A phenylalanine sits on a helix of our target, a PqqD family protein from Microbacteriaceae, with acidic residues and a pair of arginines along the same helical stretch and a short, greasy strand nearby. The binder facing this site is a nanobody of 125 residues. Every structure and binding effect described here comes from computation, and none from measurement.

The target sequence: MTRLRPASGVAVVEEGGVVYAASLPDGPIVVLDGGAAAIWVEALDGPRSTLADRVAAITDAAVGDIRADVESFVDELVRRGLLTEREPDRDRSAAARG

The starting nanobody: QVQLVESGGGSVQAGGSLRLSCAASGKLVRIKIMGWFRQAPGKEREGVAALNVDDGSTYYADSVKGRFTVSLDNAKNTVYLQMNSLKPEDTALYYCAADVLGIEPTLEPELYDYWGQGTQVTVSA

This is the structural model for those sequences.
């Protein structure tokens, strides 16, 4: 199961239910609130495979209504260098080769 | 998923006006910045105008200042680009774009996460 963590060199501040993040030293500050903050917090608190379900639970949404949004947003956070994916530690992995 | 649909493109003579619309939708992740970009044949995509959805602040490319105005209708979740005093040099495919992460209006295309398919504007001499 894939895990997510803040990418190397990313500074994060959480205040009042809002997440502020920046790739140091030169990256712009990004602001995650509402659903975006929920995605960030839950991404760091469990495996990616259950992320949409966990976000749905805390936002009182139907998971089928938000799963595509959750996955797309995580992909964008990775593309922007704010999160990184980590493969689970396993001896034998047929692993998706990238 | 954020989706953007542009409309309002067309042909007009120099000196004329057009108004482009961009209808935006999304369920979970809120749009922060809306931008307009354009690409003429053989040229790189360039920023035209951008608007911060929360505070209404705007930023314009120098080539369009005083002629173009970006605005937002929150009730319809729609951003507009009013283009006045059009010149043949404004001929391009115009794109709407959305930034779900930023805090300042910007004309840097790499900071926009979602893009529409574009609407053509043609200005005849």
């Amino acid at each position: 199961m894939t895990r997510l963590r803040p990418a190397s060199g990313v500074a994060v501040v959480e205040e009042g239910g809002v997440v502020y993040a920046a790739s140091l030293p030169d990256g712009p500050i990004v602001v995650l609130d509402g659903g975006a903050a929920a995605i960030w917090v839950e991404a760091l608190d469990g495996p990616r495979s259950t992320l949409a379900d966990r976000v749905a639970a805390i936002t009182d949404a139907a998971v089928g209504d938000i799963r595509a949004d959750v996955e797309s947003f995580v992909d964008e956070l990775v593309r922007r260098g704010l999160l990184t994916e980590r493969e689970p530690d396993r001896d034998r992995s047929a692993a998706a080769r990238g | 998923q954020v989706q953007l649909v542009e409309s309002g493109g067309g042909s007009v003579q120099a000196g004329g006006s057009l108004r482009l619309s961009c209808a935006a939708s999304g369920k979970l992740v809120r749009i922060k910045i809306m931008g307009w970009f354009r690409q003429a044949p053989g040229k790189e995509r360039e920023g035209v105008a951008a608007l911060n959805v929360d505070d209404g602040s705007t930023y314009y490319a120098d080539s369009v200042k005083g002629r173009f105005t970006v605005s937002l209708d929150n009730a319809k979740n729609t951003v507009y680009l009013q283009m006045n005093s059009l010149k043949p040099e404004d001929t391009a495919l115009y794109y709407c774009a959305a930034d779900v992460l930023g805090i300042e209006p910007t004309l840097e295309p790499e900071l926009y996460d979602y893009w529409g398919q574009g609407t053509q504007v043609t200005v005849s001499a």

Residues are numbered sequentially along each chain, without an antibody numbering scheme. That phenylalanine is the target's F73, and the nanobody meets it with V29 from CDR1 and with V100 and L101 from CDR3. Each mutant below is made from, and compared with, the parent sequence, meaning the best design up to that point.

What happens when CDR1 takes K27->N and R30->I together? Predicted binding is reduced, and the starting sequence remains the parent. K27 only grazes the target's D65 and D69, while R30 forms a salt bridge with its D33. The mutant gives up both positive charges beside an acidic surface and cannot be placed reliably. The lost bridge is a plausible cause, but this pair does not separate the substitutions.

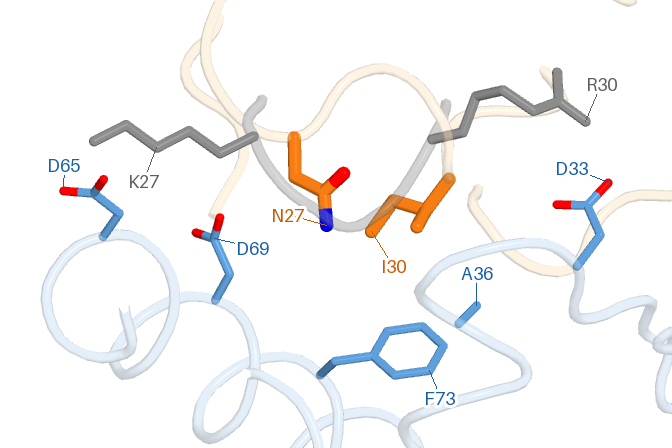
K27->N and R30->I overlaid on the parent's pose near target D33, D65 and D69, with old side chains gray, new ones orange and target residues blue. Throughout, dashed lines are the polar contacts of just the one model drawn; the discussion ignores those that don't recur across predictions.

How does L28->N fare, also in CDR1? The calculation disfavors it. The leucine nestles among the target's G35, I39, I66 and D69, and its backbone hydrogen-bonds to D69. Asparagine is similar in size but polar, probably a poor match for this largely hydrophobic pocket, and no dependable binding pose emerges.

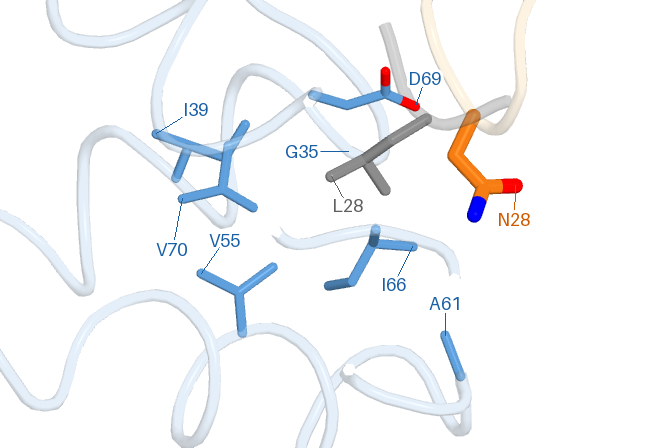
L28->N overlaid on the parent's pose among target G35, I39, I66 and D69.

And L28->N combined with Y114->H in CDR3? This pair is also expected to reduce affinity. Besides replacing the pocket leucine, it removes the tyrosine that hydrogen-bonds to the target's S72. The pose is again uncertain, but since L28->N does that alone, we learn little about the histidine.

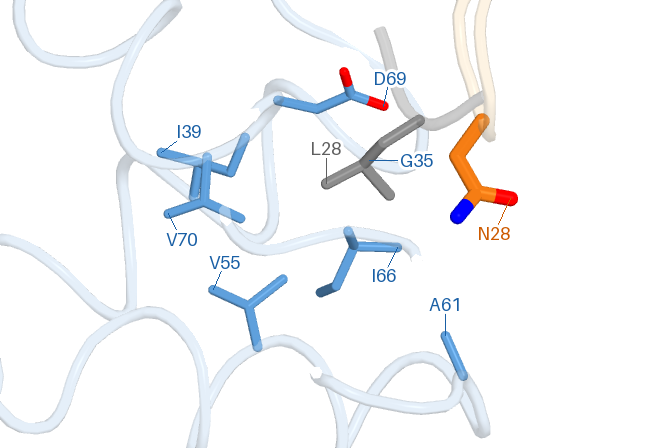
L28->N from the double mutant, overlaid on the parent's pose near target G35, I39 and I66.

What about L28->T? Predicted binding is reduced, with no trustworthy pose, so the parent stays. Threonine is shorter than leucine and carries a hydroxyl, so it likely covers less of the target's I39 and I66 while bringing a polar group close to them.

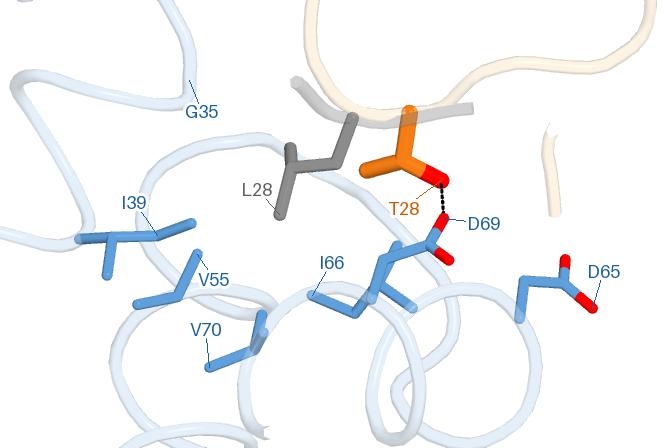
L28->T with target G35, I39, I66 and D69.

What does L28->F do? It is favored by the calculation and becomes the new parent sequence. The ring keeps leucine's contacts and backbone hydrogen bond, and reaches further to the target's V55, T59 and V70. Fuller occupation of the pocket may explain the gain. The rest of the interface shifts too: the nanobody's V2 gains a backbone hydrogen bond to target D69, while L101 and L111 lose theirs to target V31 and R80.

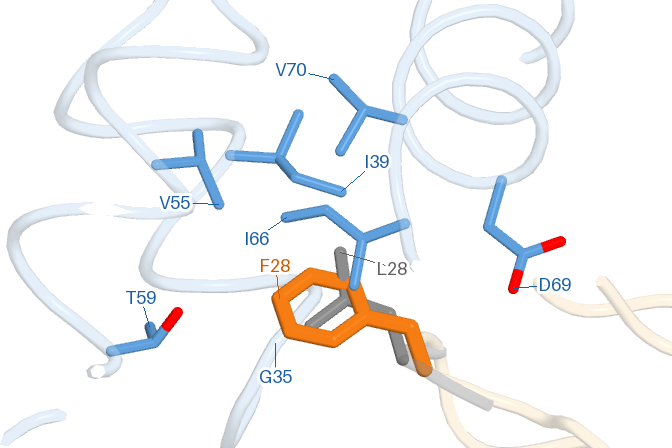
L28->F with target I39, V55, T59, I66 and V70.

Where does F28->I lead? To reduced predicted binding, so phenylalanine stays. Isoleucine still touches the target's G35, T59, I66 and D69, but loses I39, V55, V70 and the backbone hydrogen bond. Being hydrophobic seems insufficient here, and a branch close to the backbone may be the wrong shape.

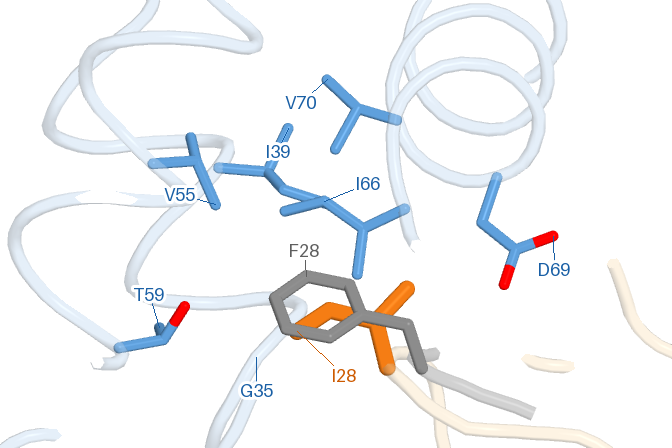
F28->I with target G35, I39, T59 and I66.

What about L111->N in CDR3? Predicted binding is essentially unchanged, and the substitution is not kept. Leucine rests against the target's R80, whereas asparagine merely brushes E76, R79 and R80. The nanobody's Y114 meanwhile gains a hydrogen bond to target D69. The leucine's side-chain contact appears to be dispensable.

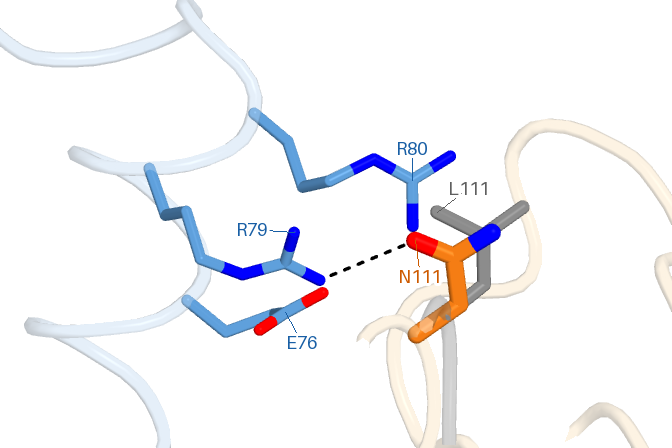
L111->N beside target E76, R79 and R80.

How does D99->W play out in CDR3? It is expected to reduce affinity and is dropped. The aspartate forms a salt bridge with the target's R80, although it also lies near the like-charged E76. Tryptophan hardly reaches R80, and the nanobody's E110 and L111 lose their contacts with target R79 and R80. The bridge seems worth more than relief from the nearby repulsion, though the added bulk may also matter.

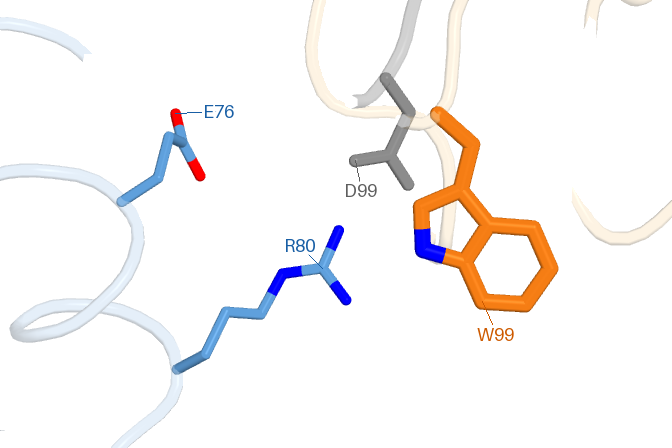
D99->W beside target E76 and R80.

What comes of F28->Y? Predicted binding is sharply reduced, and the model no longer settles on a pose. The only addition is a hydroxyl at the tip of a ring surrounded by target residues such as I39, V55 and V70. It probably lacks room or a hydrogen-bonding partner there.

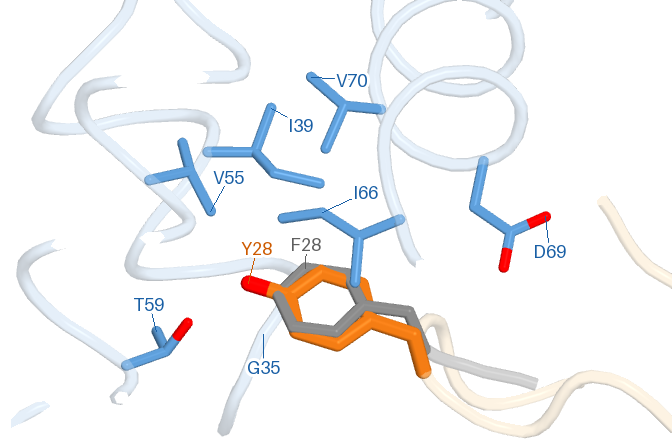
F28->Y with target I39, V55, I66 and V70.

And L101->F, in CDR3? The calculation disfavors it, so leucine remains. L101 lies against the target's V30, F73, E76, L77 and R80. Phenylalanine keeps these, adds target L32 and restores the backbone hydrogen bond with V31. Elsewhere, the nanobody's F28 loses touch with target V70, and its V2 loses the bond to D69. The larger ring may unsettle CDR1, but the contacts do not clearly explain the result.

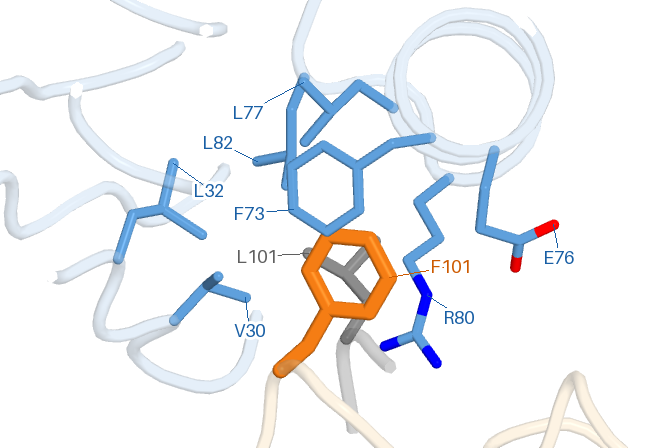
L101->F with target V30, L32, F73 and L77.

What happens with L101->I and D113->G together in CDR3? Predicted binding is greatly improved, and this mutant becomes the parent sequence. Isoleucine touches the same target residues as leucine did. D113 sat against the target's like-charged E76, no longer making the salt bridges to R79 and R80 that it had at the start, and glycine removes that acid. The nanobody's Y114 now leans on E76, and its L111 regains the backbone hydrogen bond to R80. Less repulsion is a reasonable explanation, as is a better fit at 101, but neither substitution is tested alone.

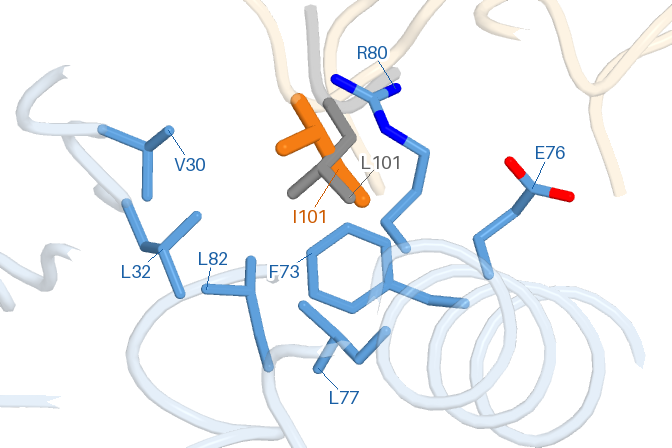
L101->I from the double mutant, with target V30, F73, L77 and R80.

What does I103->L do, further along CDR3? It leaves predicted binding about where it was and is not carried forward. Isoleucine skims the target's I29 and V30, while leucine sits more snugly against its V30 and V31. Closer contact with this strand evidently adds little in the model.

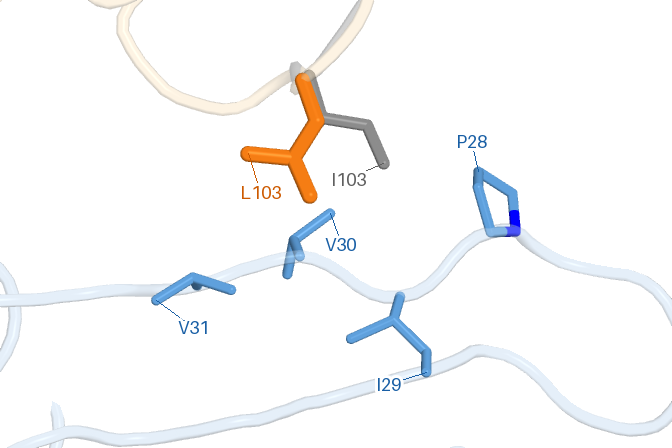
I103->L beside target I29, V30 and V31.

How about I101->E? It is strongly disfavored by the calculation, which finds no credible pose. Isoleucine occupies a hydrophobic patch formed by the target's V30, F73 and L77. Glutamate would put a charge into that patch and near target E76, a cost that the neighboring R80 apparently cannot repay.

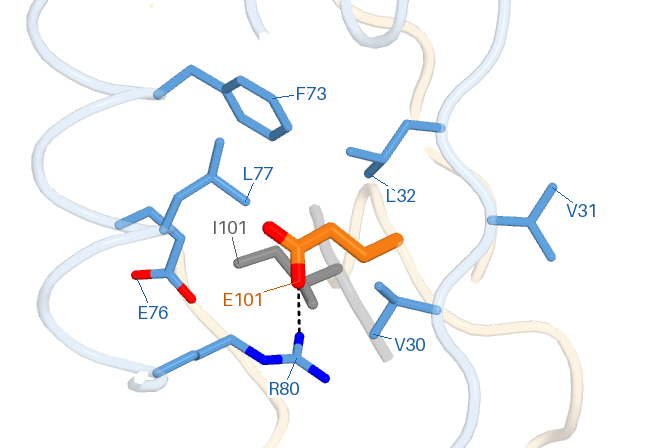
I101->E with target V30, F73, E76, L77 and R80.

What does K27->N do on its own? Predicted binding is unchanged, and the lysine stays. It has only a glancing contact with the target's D69, and asparagine makes no lasting contact at all. This points toward R30->I as the trouble in the first mutant, although the parent has changed since then.

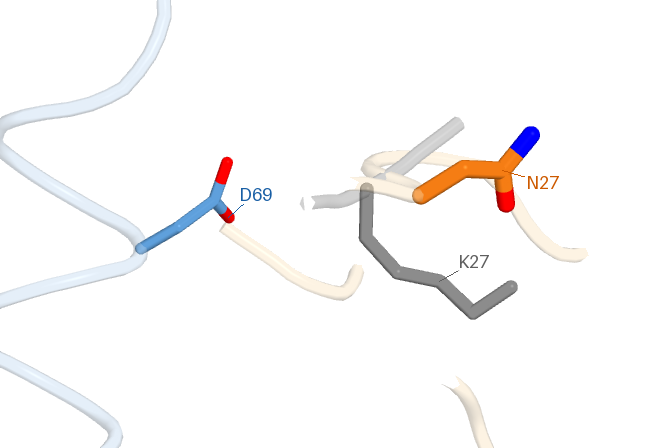
K27->N near target D69.

What happens on going back with F28->L? The reversal is expected to enhance affinity, and it is kept. Leucine gives up the target's V55 and T59 but recovers the backbone hydrogen bond to D69, which phenylalanine lacks in this parent. The nanobody's I101 gains contact with target L32 and a backbone hydrogen bond with V31, while its K32 trades a hydrogen bond to V31 for a salt bridge with D33. The best size at 28 thus seems to depend on CDR3, perhaps because the two loops must seat together.

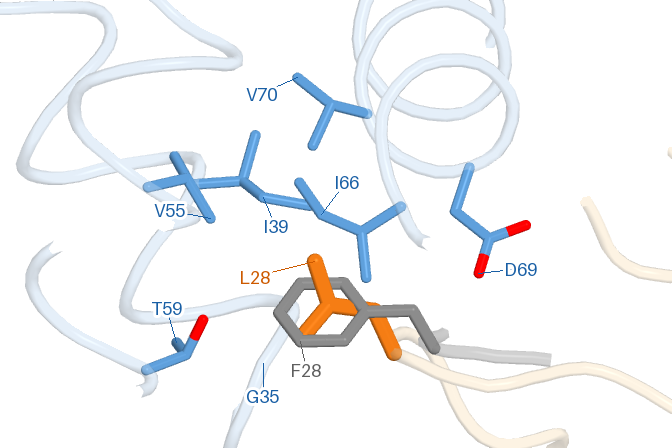
F28->L with target G35, I39, V55, T59, I66 and D69.

And Y112->S in CDR3? Predicted binding is reduced, so tyrosine stays. Both residues make only faint contact with the target's E76 and R79, which explains little. However, the nanobody's K32 loses its salt bridge to target D33, and I101 loses its hold on target V31 and L32. The tyrosine may help indirectly by supporting the loop's shape.

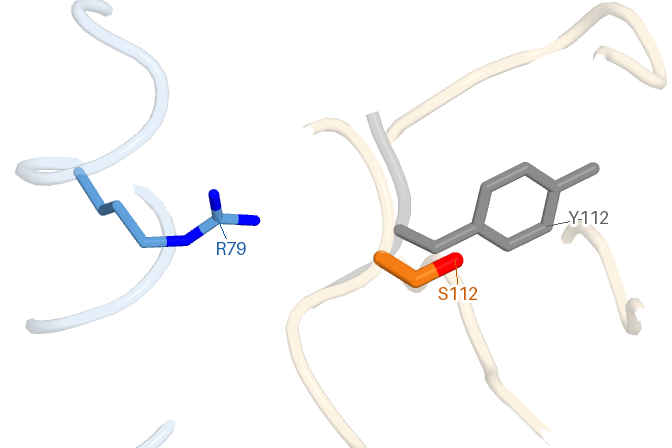
Y112->S near target R79.

The best design overall is the one produced by F28->L. With position 28 back at leucine, it differs from the start only by L101->I and D113->G, yet its predicted binding is much improved and its interface is modelled with confidence.

Its sequence: QVQLVESGGGSVQAGGSLRLSCAASGKLVRIKIMGWFRQAPGKEREGVAALNVDDGSTYYADSVKGRFTVSLDNAKNTVYLQMNSLKPEDTALYYCAADVIGIEPTLEPELYGYWGQGTQVTVSA

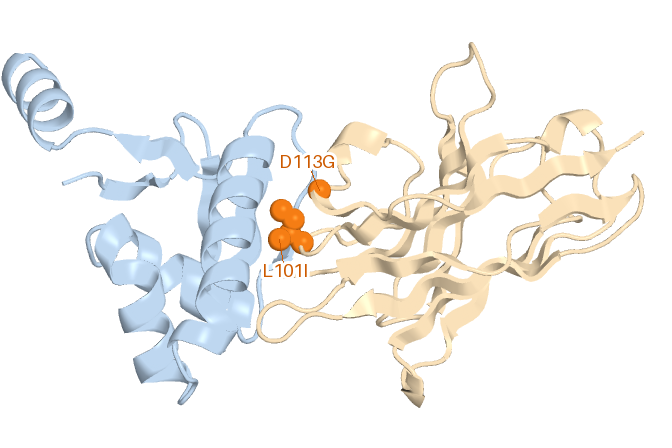
The final complex, with the target pale blue, the nanobody pale orange and the side chains that differ from the start as orange spheres.

So what does this target want? The predictions favor two hydrophobic anchors. Nanobody position 28 fills the pocket by the target's G35, I39 and I66, with leucine preferred in the final setting and phenylalanine in the starting one. Position 101 covers the target's V30, L32, F73 and L77 with a medium-sized aliphatic side chain, best as isoleucine paired with glycine at 113, while the nanobody's V29 and V100 also flank F73.

Around these anchors, the favored design has an acid at 99 facing target R80, bases at 30 and 32 facing target D33, tyrosine at 112, and backbone hydrogen bonds to target D69 and V31. Positions 27, 103 and 111 tolerate the single substitutions tried. The calculations argue against asparagine, threonine, tyrosine or isoleucine at 28, glutamate or phenylalanine at 101, tryptophan at 99 and serine at 112, and possibly against an acid at 113 next to the target's E76.